# Nanobody design against a Neisseriaceae phage associated protein

Target, a phage associated protein from Neisseriaceae (possibly a single domain of it): MSGLIRVYVVQSLNSGDFLCPYEGDVGFTPYLYRAGFFYNYEEAVETALEEIGQNFHVFGFWADQDKQVN

Starting nanobody, numbered sequentially along the chain: QVQLVESGGGLVQAGGSLRLSCAASGFISRNLAMGWYRQAPGKEREFVAAIEWSDGYTYYADSVKGRFTISRDNAKNTVYLQMNSLKPEDTAVYYCAVTDLFRLRSSKSPLYWGQGTQVTVSS

Predicted complex (target, then binder):
Amino acid sequence: MSGLIRVYVVQSLNSGDFLCPYEGDVGFTPYLYRAGFFYNYEEAVETALEEIGQNFHVFGFWADQDKQVN
Amino acid sequence: QVQLVESGGGLVQAGGSLRLSCAASGFISRNLAMGWYRQAPGKEREFVAAIEWSDGYTYYADSVKGRFTISRDNAKNTVYLQMNSLKPEDTAVYYCAVTDLFRLRSSKSPLYWGQGTQVTVSS
Repeated sequence: MSGLIRVYVVQSLNSGDFLCPYEGDVGFTPYLYRAGFFYNYEEAVETALEEIGQNFHVFGFWADQDKQVN
Repeated sequence: QVQLVESGGGLVQAGGSLRLSCAASGFISRNLAMGWYRQAPGKEREFVAAIEWSDGYTYYADSVKGRFTISRDNAKNTVYLQMNSLKPEDTAVYYCAVTDLFRLRSSKSPLYWGQGTQVTVSS
């Protein structure tokens, strides 16, 4: 009964960094495990175009849903 | 699918306080937050406050910083907005939302919205 959800991560091909949340906006991190998840492909592409330009790659994959913990 | 149920709105005099609640059903995943947005008559919906579901970091619009406090009850899957020192300018429909931490301040970032609860601050 695991819940899988489709997510996307964006990598800049200019720097190799990934997009991540930063102070309620978009930042960059060199670490994939810190990369932010996009839950909509179109949002990932639009954000990449605004922050990076044309030189990016969007990776889509299935991830486990996080559960609320106490 | 996430459902959001707000409560706690009402009429209050300037300088008073209200506490809004939002109960969520469904899951919350990495880099999502729960938060509050508001819409005054004739204005666009604007960001008020949000709390990260995993780490509990909080974010506030400049206009409410120091007066409003967002918090979370881990056991009840519920987020609260404590509104103190209320001003007539705070009058609006307040919407609970599940939002992406990317571009929190945009009214387009939320994935799910509640129905809204009216807050009216009289002078």

All structures and binding effects below are model predictions, not experimental findings.

## CDR3 positions 101 and 103

Round 1 tests Leu101Ile in the binder's CDR3, which ranks lower than the starting design. The substitution moves a side-chain branch closer to the backbone. Neither design is placed reliably on the target, so contacts cannot explain the difference.

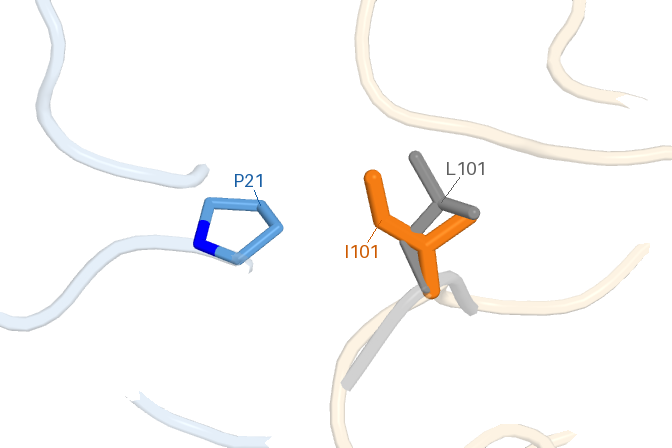
Leu101Ile near target Pro21, with the old side chain gray, the new one orange and target residues blue. Here and below, any dashes link polar atoms that lie close in one sampled model; the text goes by what most predictions agree on, which may be fewer bonds.

In round 2, Arg103Asn is computed to be unfavorable. A long, positive side chain gives way to a short, neutral amide, and the binding mode remains uncertain.

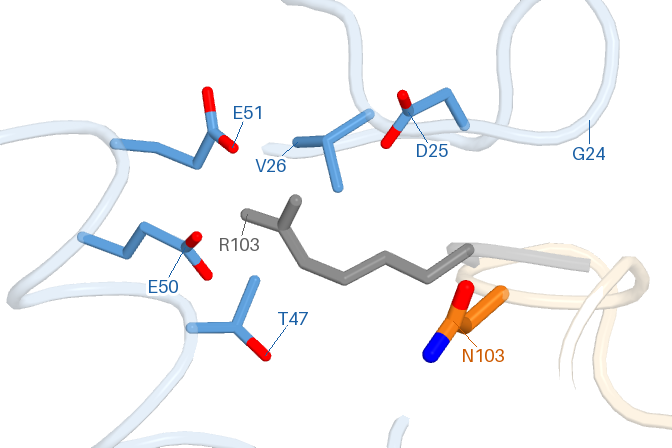
Arg103Asn with target Asp25, Thr47, Glu50 and Glu51.

Round 3 brings Leu101Tyr, and the modelled interaction gets weaker. An aromatic ring, like the isoleucine before it, fails to settle the nanobody into a definite position.

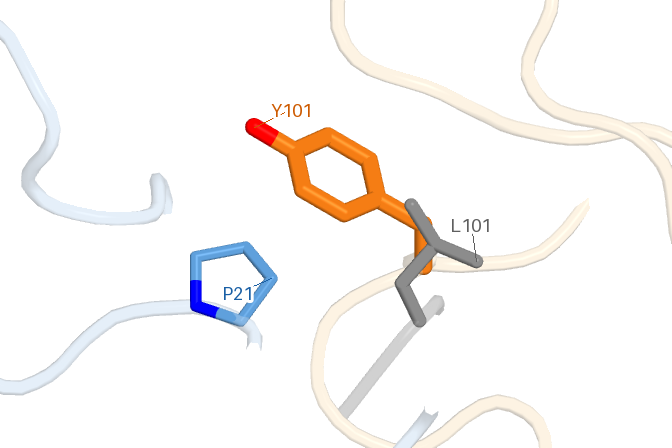
Leu101Tyr with target Pro21.

Arg103Trp, in round 4, also ranks lower. It trades the charge for a bulky indole, again without trustworthy contacts to interpret. The starting design remains the running best.

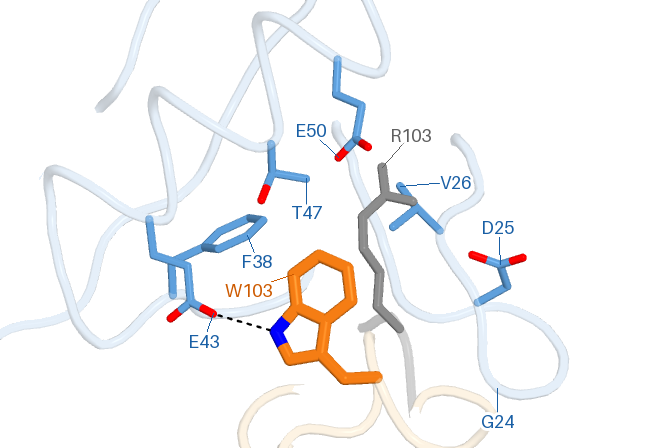
Arg103Trp with target Phe38, Glu43, Thr47 and Glu50.

## CDR1 and the flanks of CDR3

Round 5 combines Phe27Leu + Leu32Phe in CDR1 and is predicted to diminish binding. In effect, an aromatic ring moves from one end of the loop to the other. The complex is still poorly defined, and neither substitution can be singled out.

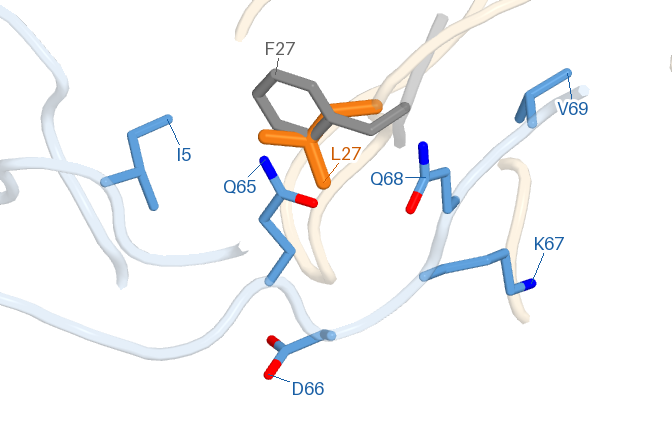
Phe27Leu with target Ile5 and the stretch from Gln65 to Val69.

Round 6 pairs Arg30Ile + Ser109Tyr, which is computed to be favorable and becomes the running best. The nanobody now has a well-defined position. In CDR1, Ile30 rests against Asp66 and Lys67 of the target's C-terminal tail. In CDR3, Tyr109 lies against Glu43 and hydrogen-bonds to Glu46, both on a target helix. Tyrosine plausibly suits this acidic surface because it offers a broad ring and a hydrogen-bond donor with more reach than serine. The gain belongs to the pair, as neither is tested alone.

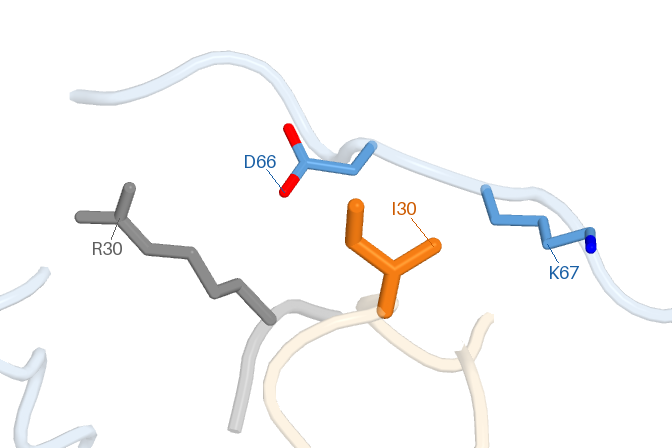
Arg30Ile with target Asp66 and Lys67, the old binder laid onto the new pose.

With Phe27Thr in round 7, the ranking is essentially unchanged, and the substitution is not kept. Binder Phe27 lies along the target's tail from Gln65 to Gln68, whereas threonine reaches only Gln65 and Asp66. Binder Ile30 also loses touch with Lys67. The ring's contacts with this polar stretch appear to contribute little.

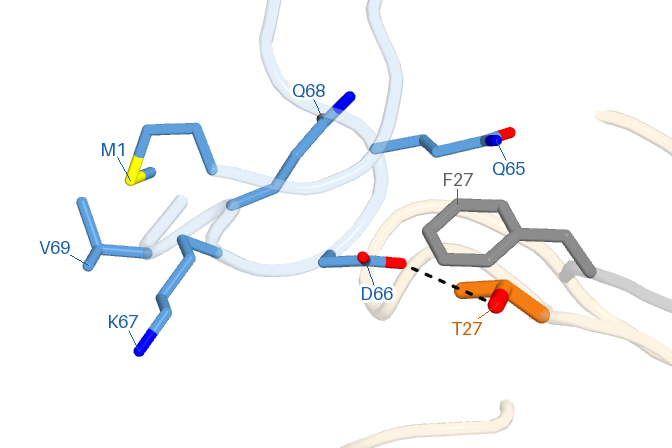
Phe27Thr with target Met1 and Gln65 to Val69.

Round 8, Phe27Tyr + Phe102Asn, ranks far lower. The model can no longer place the nanobody with confidence. In the running best, Phe102 of CDR3 nestles between target Leu19, Cys20 and Pro21 on a strand and Gly36, Phe37 and Phe38 on a loop. A small polar amide is a poor match for that largely hydrophobic site, making Asn102 the likelier cause, though the pairing leaves this unproven.

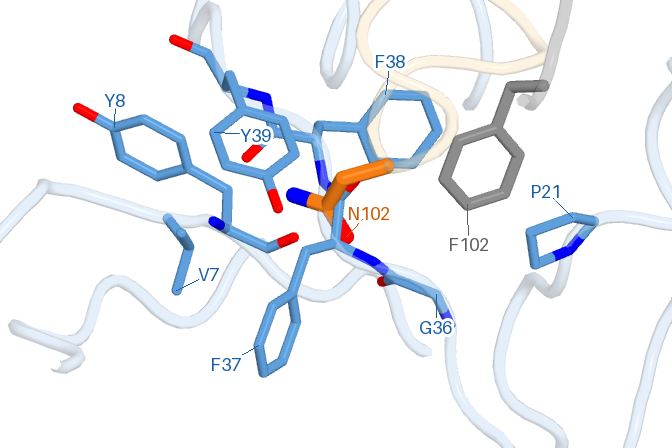
Phe102Asn with target Pro21 and Gly36 to Tyr39, the variant laid onto the earlier design's pose.

In round 9, Gly26Ile + Lys108Tyr makes the modelled interaction much weaker. The binding mode again becomes uncertain. Before the change, Gly26 in CDR1 forms a backbone-to-backbone hydrogen bond with target Val69, and Lys108 in CDR3 forms a salt bridge with target Glu46. Isoleucine may restrict the backbone geometry that glycine allows, and tyrosine cannot supply the positive charge. Either or both could account for the loss.

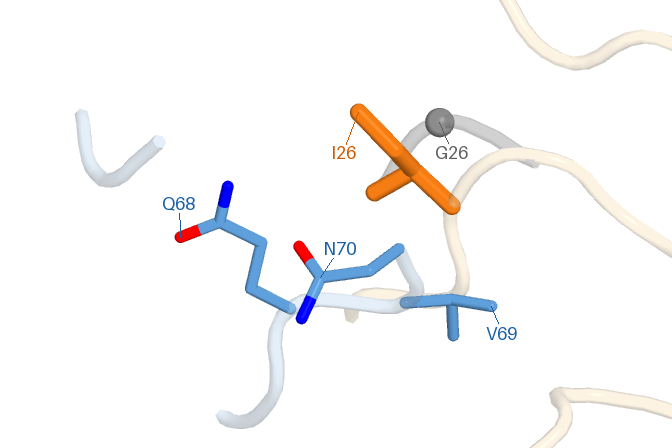
Gly26Ile with target Gln68, Val69 and Asn70, the variant laid onto the earlier design's pose.

## The middle of CDR3 and its surroundings

Round 10 introduces Arg103His, which is predicted to boost binding and is carried forward. Arginine's salt bridge with target Glu50 is exchanged for close contact between histidine and the helix residues Glu43 and Thr47. A compact polar ring may fit this surface better than a long, flexible chain. Asparagine and tryptophan ranked lower here, so merely removing the charge or adding a ring seems insufficient, although both were tried before the binding mode was defined.

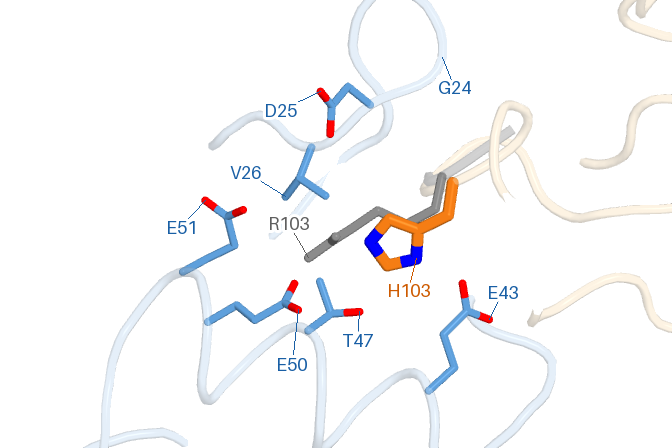
Arg103His with target Glu43, Thr47, Glu50 and Glu51.

Phe102Trp, alone in round 11, is computed to be strongly unfavorable. Binder Phe102 occupies its hydrophobic site, which now also includes target Val26, but the tryptophan variant has no dependable placement. Since both residues are aromatic, size and shape appear to matter as well as hydrophobicity.

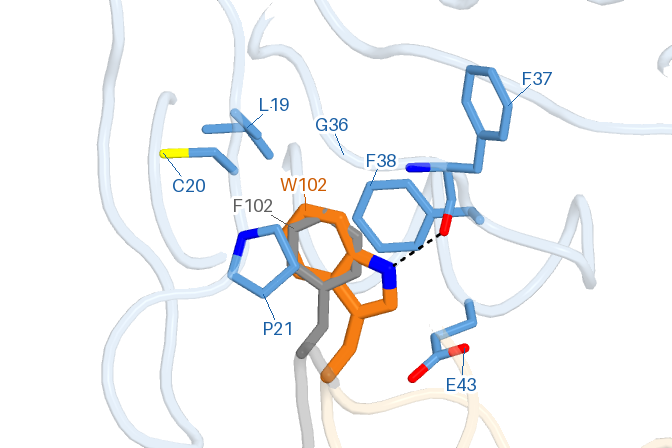
Phe102Trp with target Leu19 to Pro21, Gly36 to Phe38 and Glu43.

Round 12 tests Ser29Val + Phe102Trp, which ranks lower than the running best, though less severely than tryptophan alone. In CDR1, Val29 replaces serine's hydrogen bond to target Tyr39 with contacts to Tyr39 and Gln65. Trp102 keeps phenylalanine's partners, reaches Glu43 and hydrogen-bonds to the backbone of Phe37. Elsewhere, binder Tyr59 loses contact with target Gly24, and binder Arg105 loses its hydrogen bond to the Glu23 backbone. The larger ring can evidently enter the site, but perhaps only by disturbing neighboring contacts.

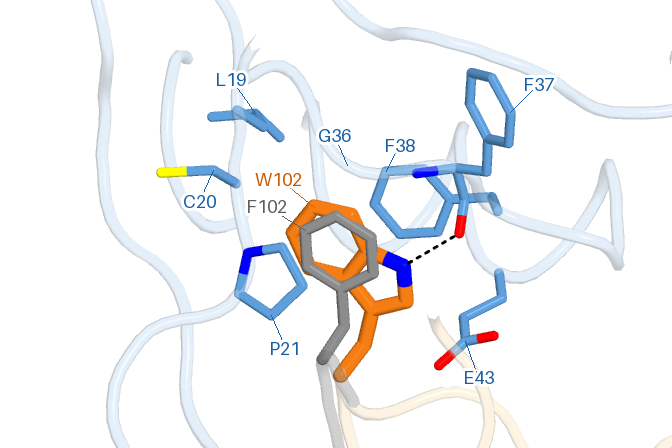
Phe102Trp in the double variant, with target Leu19 to Pro21, Gly36 to Phe38 and Glu43.

The modelled interaction gets stronger with Leu104Ile in round 13, and this becomes the running best. Both side chains touch Gly24 in a target loop, but Ile104 adds a backbone-to-backbone hydrogen bond with it. Binder Tyr59, in CDR2, also gains a hydrogen bond to the Gly24 backbone. Isoleucine branches at its beta carbon and tends to favor an extended backbone, which may align CDR3 for this pairing.

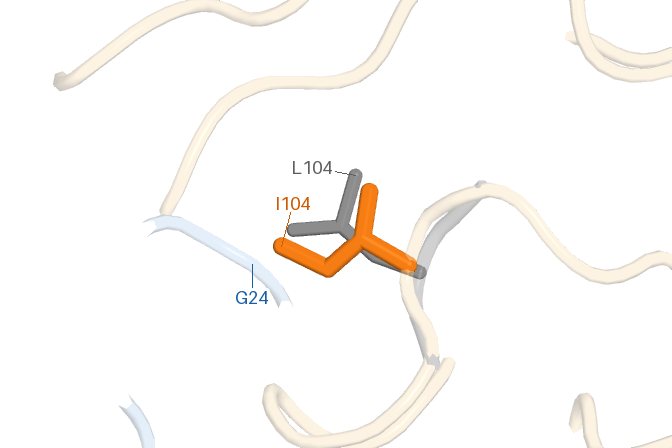
Leu104Ile with target Gly24.

## Around the target's tail, Tyr39 and Glu43

Round 14 makes the substitution Phe27Ala, with no appreciable change in rank, and phenylalanine stays. The ring touches target Gln65 and Val69 in the running best. Alanine touches Gln65 and Lys67, and its backbone hydrogen-bonds to Gln65. Together with the threonine result, this suggests that binder position 27 does not need a large side chain.

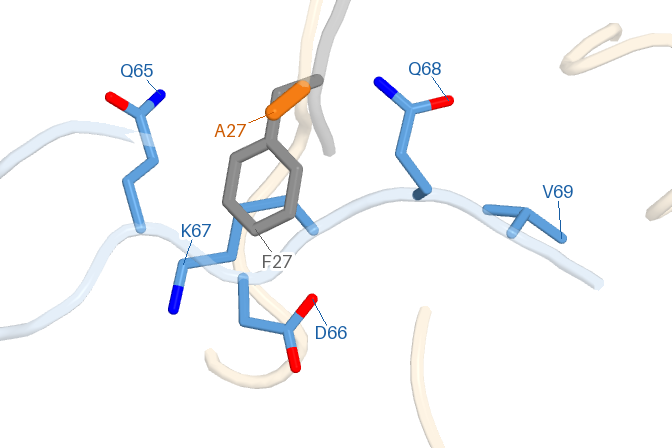
Phe27Ala with target Gln65 to Val69.

In round 15, Asp100Ser ranks higher and is kept. Asp100 in CDR3 holds a negative charge close to target Glu43, whereas serine hydrogen-bonds to that glutamate. Binder Asn31 also comes into contact with target Tyr39. The likely explanation is that a small neutral donor turns a repulsion into an attraction.

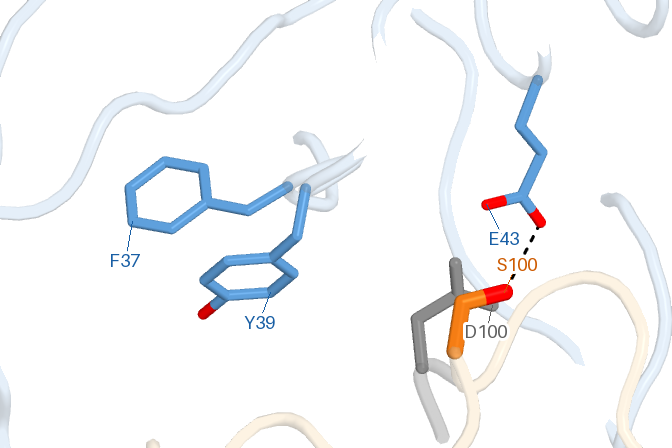
Asp100Ser with target Phe37, Tyr39 and Glu43.

Leu32Ile, in round 16, is predicted to diminish binding and is not adopted. Either side chain at this CDR1 position rests against target Tyr39. With isoleucine, binder Ser100 gains contact with Tyr39 while binder Asn31 loses it. The altered branching may disturb the fit around the ring, but these contacts do not clearly explain the drop.

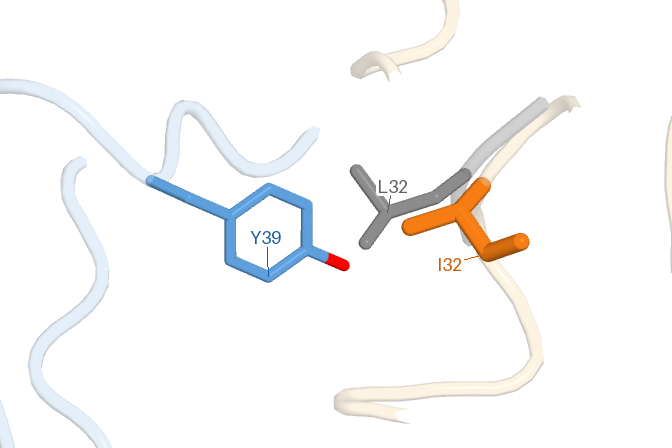
Leu32Ile with target Tyr39.

## The whole interface

The best design overall comes from round 15 and carries Arg30Ile + Asp100Ser + Arg103His + Leu104Ile + Ser109Tyr. It ranks far higher than the start, and its interface is predicted with confidence.

Final nanobody: QVQLVESGGGLVQAGGSLRLSCAASGFISINLAMGWYRQAPGKEREFVAAIEWSDGYTYYADSVKGRFTISRDNAKNTVYLQMNSLKPEDTAVYYCAVTSLFHIRSSKYPLYWGQGTQVTVSS

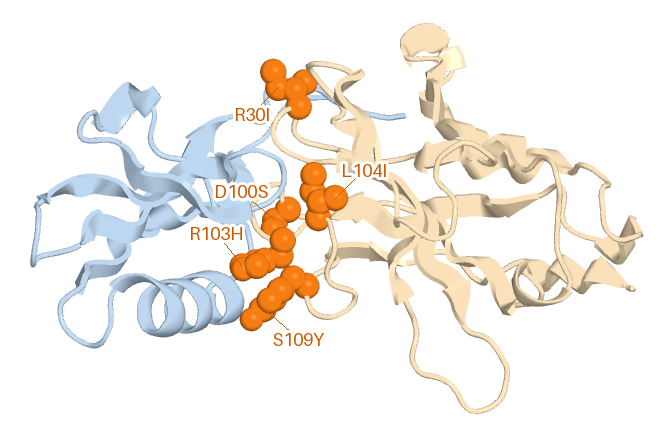
The whole final complex, with the target pale blue, the binder pale orange and side chains that differ from the start as orange spheres.

The predictions favor a hydrophobic anchor at binder position 102, set among target Leu19 to Pro21, Val26 and Gly36 to Phe38. Phenylalanine fares best of the residues tried, with binder Leu101 beside it against Pro21.

Along the target's acidic helix, the model prefers hydrogen-bond donors and a well-placed positive charge. Binder Ser100 bonds to Glu43, His103 to Glu43 and Thr47, and Tyr109 to Glu46, which also forms the salt bridge with Lys108.

The target's loops are held largely through their backbone. Binder Ile104 and Tyr59 bond to Gly24 and Arg105 to Glu23, while binder Gly26 and Ile28 pair with Val69 and Lys67 in the tail. Target Tyr39 is met by the binder's small polar Ser29 and Asn31 and its aliphatic Leu32 and Leu111. Binder position 27 tolerates smaller residues, and Ile30 makes no direct contact in the final model, leaving its own contribution uncertain.

The predictions argue against a negative charge at binder position 100, tryptophan or probably a small polar residue at 102, and isoleucine at 32. They also favor keeping Gly26 and Lys108, although these were only replaced together.